# Designing a minibinder against a fungal glutathione peroxidase

The target is a glutathione peroxidase from Glomeromycetes, a member of a family of peroxide-reducing enzymes. The site addressed here consists mostly of loops.

Target sequence, possibly one domain of the protein: MTTFYNLEASDVKKNPFDFSDWKGKVVLLVNVASECGFTKQYTGLESLYNKYKDQGLVVAGFPCNQFGAQEPGTEEEIVNFCSSKYNVTFPLFAKIEVNGENESPVYKFLKSHHSGDIKWNFEKFLVDKNGNVVKRYASKDTPEDIETDIKNLL

Starting minibinder, 81 residues: DEEVEEPVRFMMSMSMLDMYDVLEEVEDKPLIEFLQKVMAAKEREKSEEAIRRRLARLAREDPELARRLMEKMMEYLRRKR

Structure prediction before any mutation:
């Protein structure tokens, strides 16, 4: 039986990260891409992270190239892009697949709670302080649209 | 060829935000994949002419999916009002 806190993933530098480090925090997980019309959402995601990180919010970005091939770069290129253009400071992870035979165990877990394959870049999942996956958001749901839900869980 | 041209005109005229709404409503996997290709083309190509050529190619490869997508977009727009 897999729980949210039993998950792990490689961060953008390829170091293992154990999700048990997120116990007690609200976590917003986002599949991201650098060349998408929604890439401008990085600004709002960073704003949410800075506003609420001291109250226990984590924003976690998972680069994925499966939608329109809009994340073609290496992890190093992705980090440079995100930091230089959008001043991203929230955690980024190694590039993954979110659908199909080689989907990340993270996304297999998330989709088991809110079913359906990921359809585009910048879908979001919200996890409460107890590790429950409480909501899934479409690509067009902006960070600003999600803010009230985050506040209610903090 | 109107069978191809009409769907292409419609796909060209739809906003990306409306296309994302349609994407969320579609459950048929081949239609989802076709729409994803249309959306990628509209975001990737650098001119309207390049977008039109790519969409025309997609529509010629599967005219039935192109027409089905147009019908879904029309249904969406009627409900949006």
């Amino acid at each position: 039986m897999t729980t949210f806190y039993n998950l792990e993933a490689s961060d953008v530098k390829k170091n293992p990260f154990d999700f048990s480090d997120w116990k007690g925090k609200v976590v917003l997980l986002v599949n991201v891409a650098s060349e998408c019309g929604f890439t401008k959402q990085y600004t709002g995601l960073e704003s949410l992270y800075n506003k609420y990180k001291d109250q226990g919010l984590v924003v976690a970005g998972f680069p994925c190239n499966q939608f329109g091939a809009q994340e073609p770069g290496t992890e190093e290129e992705i980090v440079n892009f995100c930091s230089s253009k959008y001043n991203v400071t929230f955690p980024l992870f190694a590039k993954i697949e979110v659908n199909g035979e080689n989907e990340s165990p993270v996304y297999k877990f998330l989709k088991s709670h809110h079913s359906g394959d990921i359809k585009w870049n910048f879908e979001k999942f919200l996890v409460d302080k107890n590790g429950n996956v409480v909501k899934r958001y479409a690509s067009k749901d902006t960070p600003e649209d999600i803010e009230t839900d985050i506040k209610n869980l903090l | 060829d109107e069978e191809v041209e009409e769907p292409v005109r419609f796909m060209m005229s739809m906003s990306m935000l409306d296309m994302y709404d349609v994407l969320e409503e579609v459950e048929d996997k081949p239609l989802i994949e076709f729409l994803q290709k249309v959306m990628a083309a509209k975001e990737r190509e650098k001119s309207e002419e390049a977008i039109r050529r790519r969409l025309a190619r997609l529509a010629r490869e599967d005219p039935e999916l192109a027409r089905r997508l147009m019908e879904k977009m029309m249904e969406y727009l009627r409900r949006k009002r």

The target site offers aromatic rings at Phe38 and Trp120, positive charges at Lys119 and Lys140, a negative charge at Glu123, and accessible backbone at Gly37 and Gly68. The binder faces it with helices 2 and 3 and the loop between them.

All structures and outcomes below are model predictions, untested by experiment. Each mutant is made from, and compared with, the best binder so far, called the parent.

## The surface around target Trp120

What happens on changing binder tyrosine 20 to asparagine and glutamine 36 to arginine?

Result: The mutant scores below the parent. Binder Tyr20 rests against target Phe38 and Trp120, whereas Asn20 hydrogen-bonds to the target Lys140 backbone. Arg36 keeps the glutamine's contacts and adds others, including target Phe67 and Ile118. The lost aromatic packing may outweigh these gains.

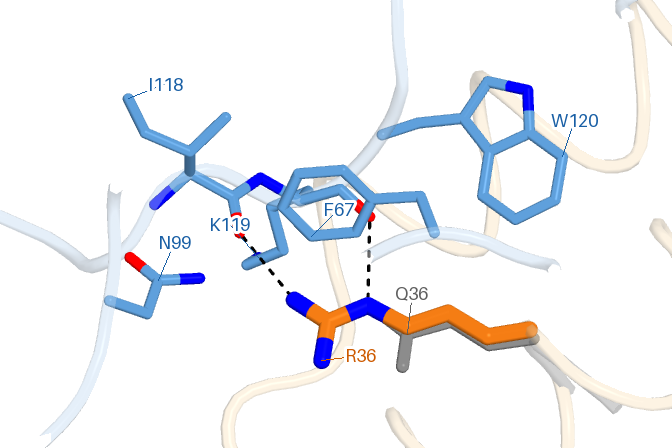
Glutamine 36 to arginine near target Phe67, Lys119 and Trp120, with the old side chain gray, the new one orange and target residues blue. In every panel, a dashed line is a polar contact in that particular model; the text counts only contacts that most of the models share.

What about glutamine 36 to asparagine with glutamate 43 to lysine?

Result: The pair is strongly disfavored by the calculation, and no reliable pose emerges. In the parent, Gln36 hydrogen-bonds to the target Lys119 backbone, and Glu43 to target Gln70 and the Gly37 backbone. A shorter amide and a reversed charge could disrupt both attachments.

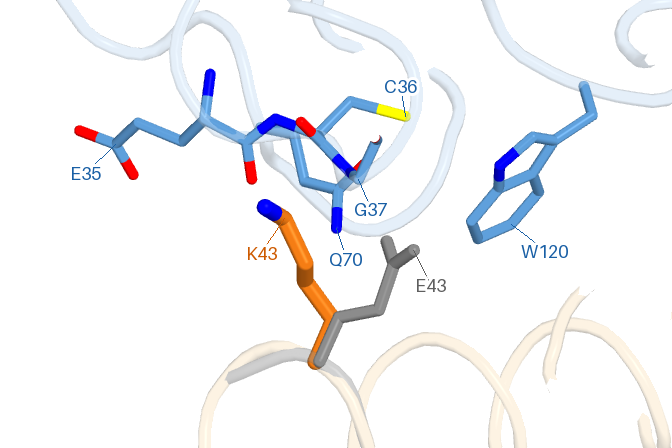
Glutamate 43 to lysine, overlaid on the parent's pose near target Gly37 and Gln70.

How does the binder respond to tyrosine 20 to leucine, glutamate 24 to aspartate and methionine 39 to arginine?

Result: It is expected to be a much weaker binder and cannot be placed with confidence. The parent's Tyr20 and Met39 both lie against target Trp120. A charged arginine may suit that packing poorly, though the three effects cannot be separated.

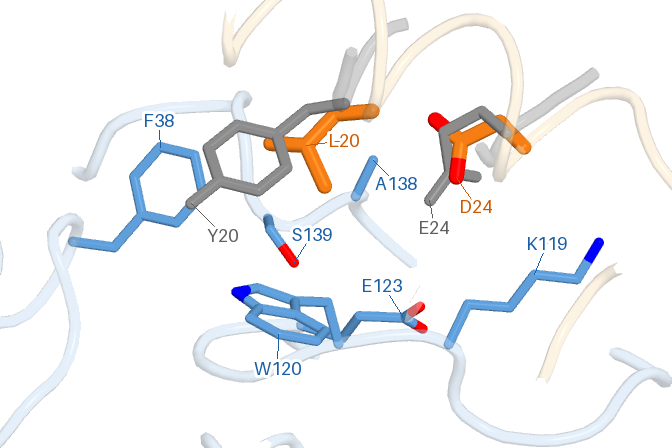
Tyrosine 20 to leucine and glutamate 24 to aspartate near target Phe38, Trp120 and Glu123.

## Helix 2 and the target's lysines

What follows from aspartate 21 to asparagine and glutamate 24 to glutamine?

Result: The mutant scores about level with the parent, which is retained. Binder position 21 trades its salt bridge with target Lys140 for a hydrogen bond, while Gln24 removes a negative charge beside target Glu123. Lost attraction and relieved repulsion may cancel.

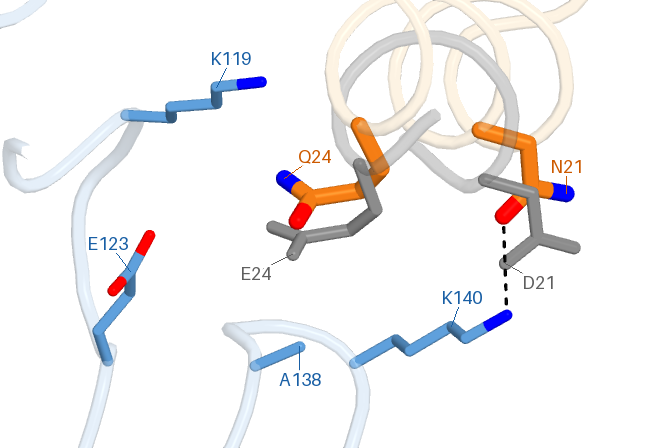
Glutamate 24 to glutamine and aspartate 21 to asparagine near target Glu123 and Lys140.

How do leucine 23 to valine, leucine 35 to phenylalanine and isoleucine 51 to threonine fare?

Result: They are predicted to destabilize the complex. Binder Val23 keeps its backbone hydrogen bond to target Lys119 but loses the leucine's packing against Lys119 and Trp120, although binder Ile32 now meets that lysine. Positions 35 and 51 make no lasting target contact, so any effect of theirs may act through the binder's fold.

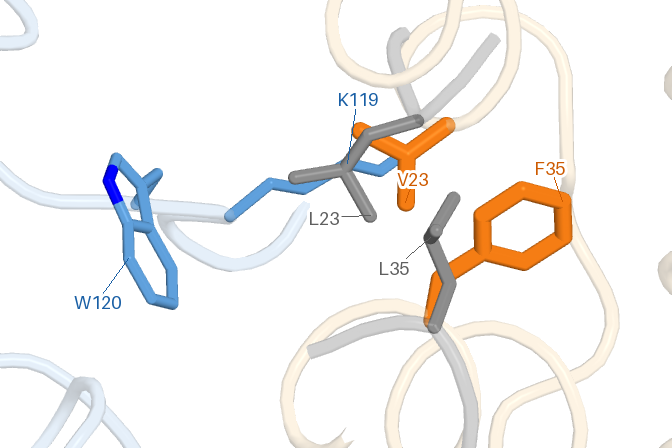
Leucine 23 to valine and leucine 35 to phenylalanine, with target Lys119 and Trp120.

What comes of leucine 23 to tyrosine, glutamate 24 to lysine and glutamate 43 to aspartate?

Result: The mutant scores far below the parent, and its position is uncertain. Lysine could in principle complement target Glu123. However, tyrosine may crowd target Lys119 and Trp120, and aspartate may be too short to bridge target Gly37 and Gln70.

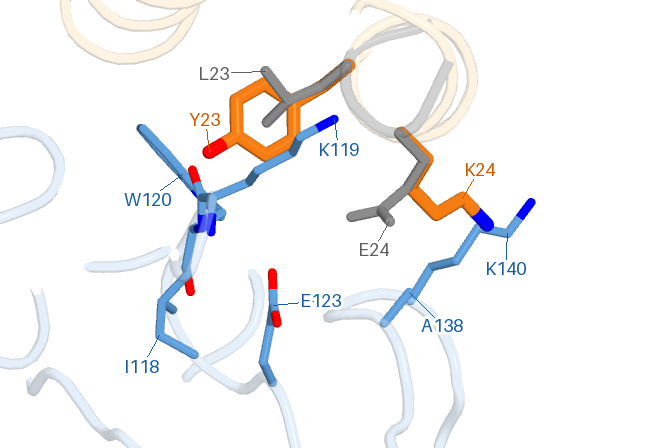
Leucine 23 to tyrosine and glutamate 24 to lysine, overlaid on the parent's pose near target Lys119, Trp120 and Glu123.

And leucine 23 to lysine with glutamate 43 to alanine?

Result: A much weaker binder is expected, with no dependable pose. Binder Lys23 would put a positive charge beside target Lys119, and Ala43 has no side-chain group to replace the glutamate's hydrogen bonds. Either could be costly.

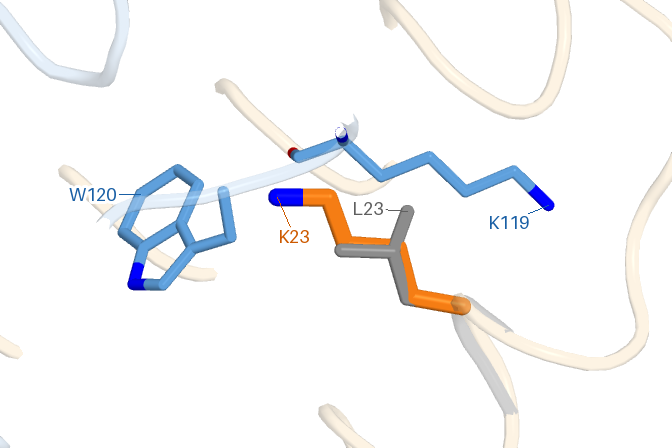
Leucine 23 to lysine, overlaid on the parent's pose near target Lys119 and Trp120.

## Helices 2 and 3 and their connecting loop

What is the effect of tyrosine 20 to glutamate, glutamate 24 to tryptophan and alanine 40 to phenylalanine?

Result: The calculation strongly disfavors this mutant and leaves its placement unresolved. A charge replaces the ring that lay against target Phe38 and Trp120. Binder Ala40 only grazes target Gly68 and Trp120, but the gap may be too small for phenylalanine.

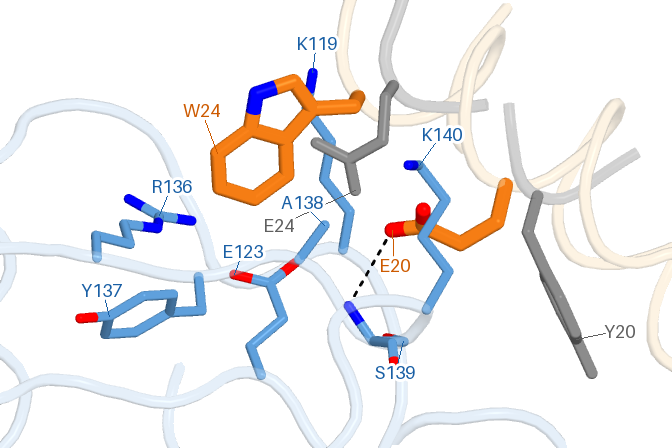
Glutamate 24 to tryptophan and tyrosine 20 to glutamate near target Lys119, Glu123 and Lys140.

How does valine 26 to methionine combine with glutamine 36 to leucine?

Result: The pair is predicted to destabilize the complex greatly, and no clear pose is found. In the parent, both positions hydrogen-bond with target Lys119. Val26 uses its backbone, which methionine also has, but Gln36 uses an amide that leucine lacks, making position 36 the likelier cause.

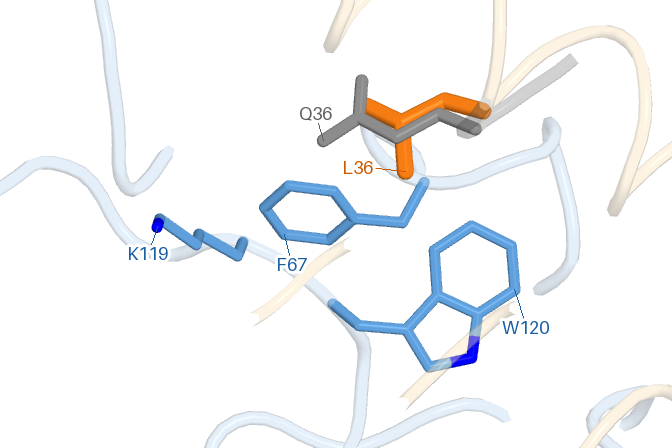
Glutamine 36 to leucine near target Phe67, Lys119 and Trp120.

What do leucine 23 to valine and glutamate 24 to tyrosine do together?

Result: This mutant is expected to be a stronger binder and becomes the parent. Binder Glu24 sat near the like charge of target Glu123. Tyr24 instead hydrogen-bonds to target Glu123 and Ser139 and lies against Lys119, Glu123 and Ala138. Val23 gives up contact with target Trp120, so the tyrosine is the more plausible source of the gain. Elsewhere, binder Ile32 meets target Lys119, and binder Arg44 bonds to the target Gly68 backbone.

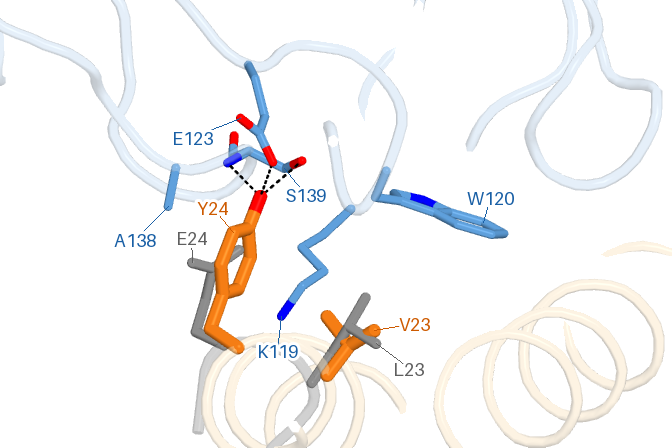
Glutamate 24 to tyrosine and leucine 23 to valine near target Lys119, Glu123, Ala138 and Ser139.

What about tyrosine 20 to leucine with arginine 44 to histidine?

Result: The mutant scores about the same and is not carried forward. Binder Leu20 still covers target Phe38 and Trp120, suggesting that a ring is not essential. His44 loses the bond to target Gly68, and binder Val23 and Val26 lose contacts with target Lys119. A new salt bridge from binder Lys29 to target Asp117 may help compensate.

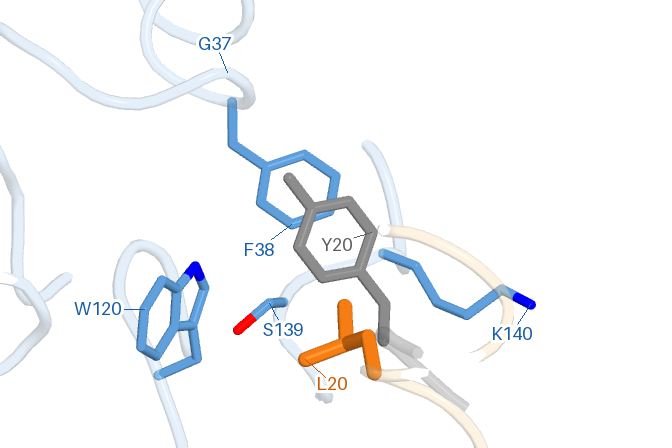
Tyrosine 20 to leucine near target Phe38 and Trp120.

How do aspartate 21 to asparagine, tyrosine 24 to isoleucine and glutamate 43 to arginine fare?

Result: They score far below the parent, without a trustworthy pose. Asparagine cannot form the salt bridge to target Lys140, isoleucine lacks the tyrosine's hydroxyl, and arginine reverses the charge facing target Gly37 and Gln70. Several polar attachments are probably disturbed at once.

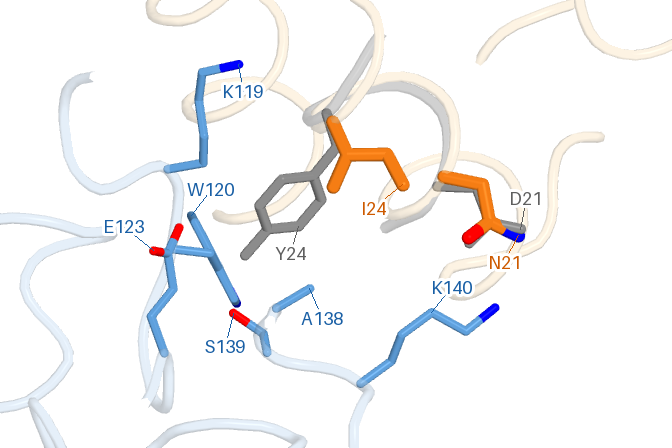
Tyrosine 24 to isoleucine and aspartate 21 to asparagine, overlaid on the parent's pose near target Glu123, Ser139 and Lys140.

What happens with aspartate 21 to glutamate and alanine 40 to arginine?

Result: The pair is heavily disfavored by the calculation, and its binding geometry is uncertain. Glutamate keeps the charge that pairs with target Lys140, though with longer reach. Binder Ala40 sits against target Gly68 in this parent, so crowding by arginine is a reasonable suspicion.

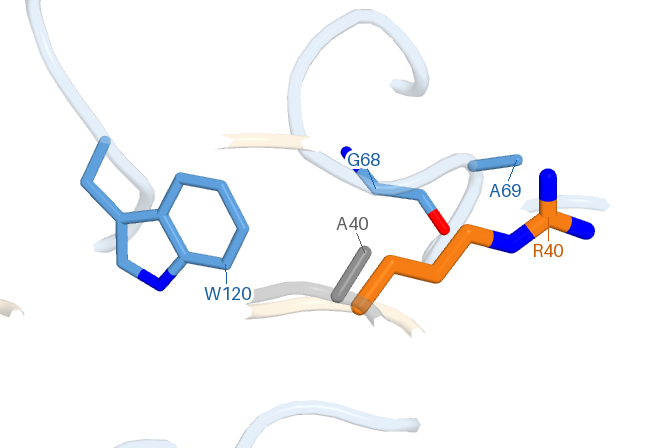
Alanine 40 to arginine near target Gly68, Ala69 and Trp120.

What follows from tyrosine 20 to phenylalanine, isoleucine 32 to glutamine and arginine 44 to methionine?

Result: A weaker binder is expected. Binder Phe20 and Gln32 keep their predecessors' packing partners, while Met44 trades the bond to target Gly68 for contact with Gln70. Binder Val23 and Val26 both lose their backbone hydrogen bonds to target Lys119, which may explain the decline.

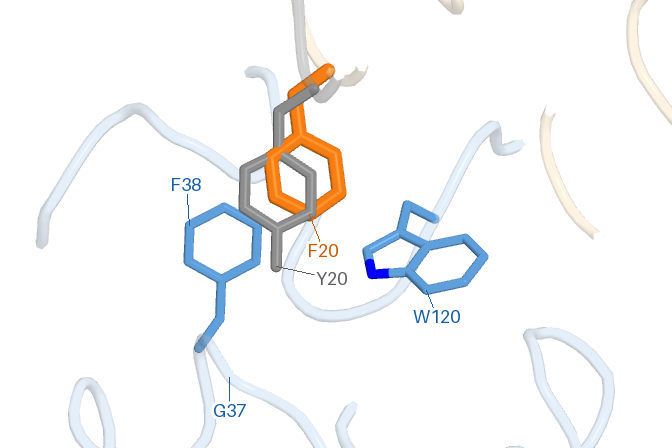
Tyrosine 20 to phenylalanine near target Gly37, Phe38 and Trp120.

## The surroundings of target Lys119

How does tyrosine 20 to leucine combine with glutamine 36 to methionine?

Result: The mutant scores far below the parent. Both new side chains touch target Trp120, but Met36 loses the hydrogen bond to the target Lys119 backbone. Binder Val23, Val26 and Ile32 also lose contacts with that lysine. Since Leu20 is tolerated alongside His44, the missing amide is the likelier cause.

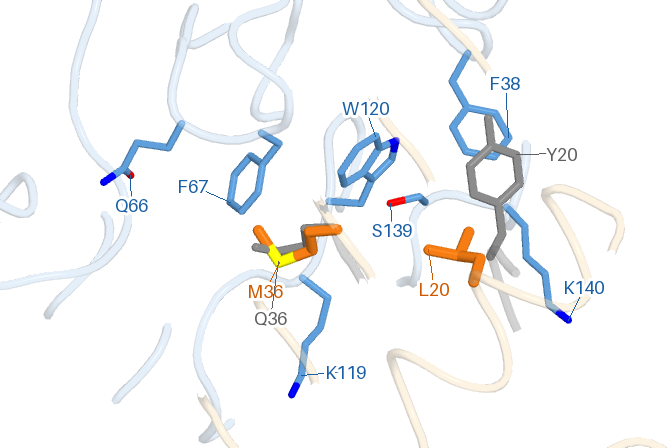
Glutamine 36 to methionine and tyrosine 20 to leucine near target Phe38, Phe67, Lys119 and Trp120.

And valine 26 to glutamine with glutamine 36 to leucine?

Result: The pair is predicted to destabilize the complex severely and yields no reliable pose. Leucine again removes the binder amide that bonds to the target Lys119 backbone, though a cost from the loop mutation cannot be excluded.

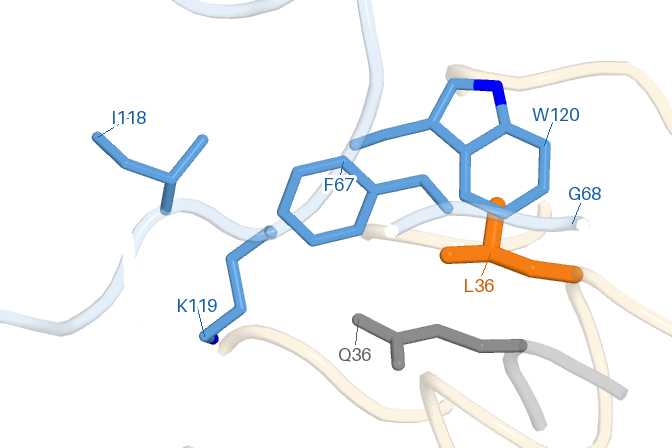
Glutamine 36 to leucine, overlaid on the parent's pose near target Phe67, Lys119 and Trp120.

What is the effect of leucine 17 to aspartate and isoleucine 32 to leucine?

Result: The mutant is favored by the calculation and becomes the parent. Binder Leu17 only brushed target Lys140, and Asp17 has no steady partner here. Leu32 keeps the packing against target Lys119, which gains a salt bridge from binder Glu27 and loses its bond to the Val23 backbone. The new charge pair may account for the gain.

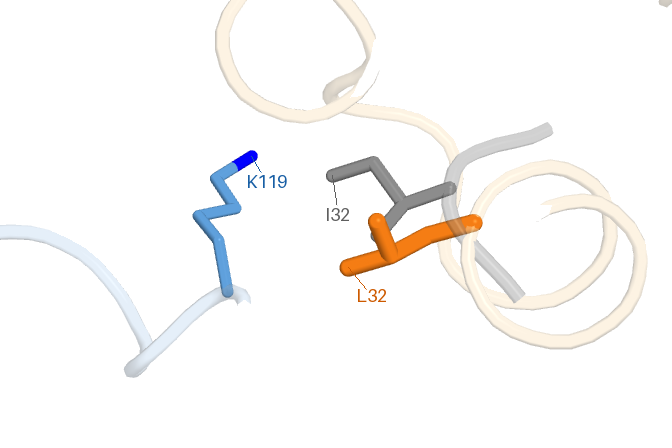
Isoleucine 32 to leucine beside target Lys119.

What comes of tyrosine 24 to aspartate, glutamate 27 to aspartate and leucine 32 to glutamine?

Result: The mutant is expected to be a far weaker binder. Its Asp27 and Gln32 preserve the salt bridge and packing with target Lys119. Asp24, however, loses the tyrosine's packing and side-chain hydrogen bonds and returns a negative charge beside target Glu123, probably the main cost.

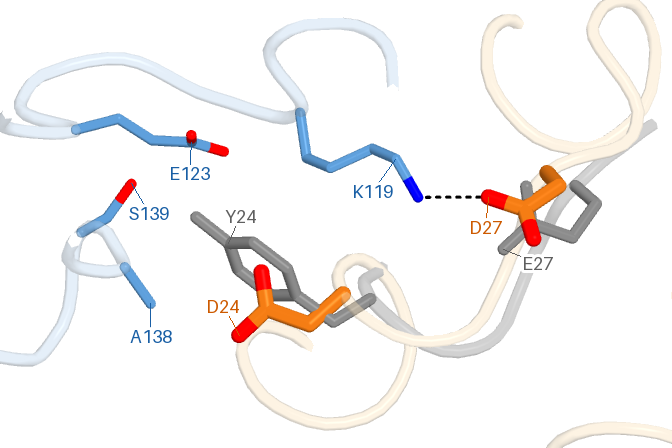
Tyrosine 24 to aspartate and glutamate 27 to aspartate near target Lys119, Glu123 and Ser139.

## Helix 4, away from the contact surface

How does the binder respond to alanine 56 to methionine, leucine 58 to isoleucine and aspartate 62 to alanine?

Result: The mutant scores above the parent, and all three mutations are kept. None of these positions contacts the target steadily before or after, and binder Arg44 loses its bond to target Gly68. The contacts do not explain this improvement.

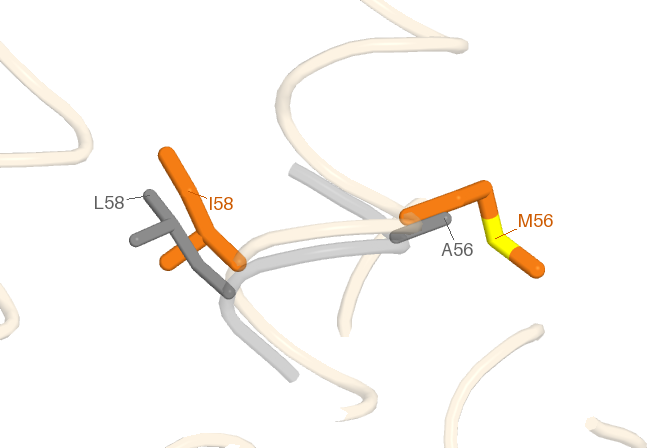
Alanine 56 to methionine and leucine 58 to isoleucine, with no target residue close enough to draw.

## The whole interface

This last mutant is the best design overall: DEEVEEPVRFMMSMSMDDMYDVVYEVEDKPLLEFLQKVMAAKEREKSEEAIRRRLMRIAREAPELARRLMEKMMEYLRRKR

It scores far above the start and has a confidently predicted interface. It carries the new residues Asp17, Val23, Tyr24, Leu32, Met56, Ile58 and Ala62. In this model, binder Asp17 joins Asp21 in forming salt bridges with target Lys140.

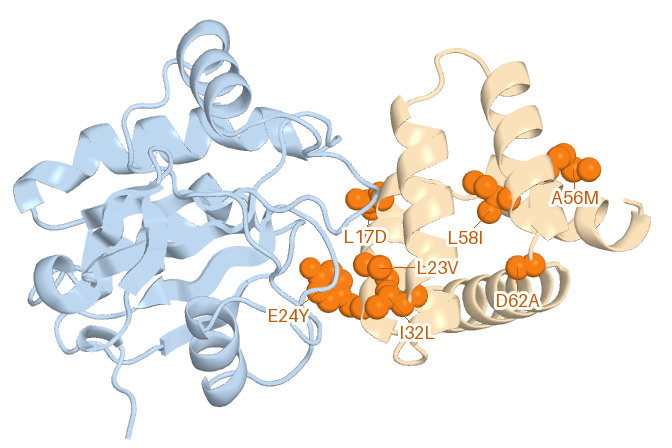
The final complex, with the target pale blue, the binder pale orange and side chains that differ from the start as orange spheres.

The predictions favor a binder that surrounds target Lys119, with nonpolar packing from Val23 and Leu32, a backbone hydrogen bond from Val26, a salt bridge from Glu27 and an amide at Gln36 to reach the lysine's backbone. They also favor hydrophobic side chains at binder positions 20 and 39 against target Trp120, tyrosine at 24 facing target Glu123 and Ser139, and glutamate at 43 bridging target Gly37 and Gln70. Acidic residues suit the approach to target Lys140.

Because every mutant combines changes, these assignments remain inferences. Within that limit, the predictions favor keeping binder Gln36 and Glu43, and avoiding small polar or charged residues at 20, negative charge at 24 and bulk at 40.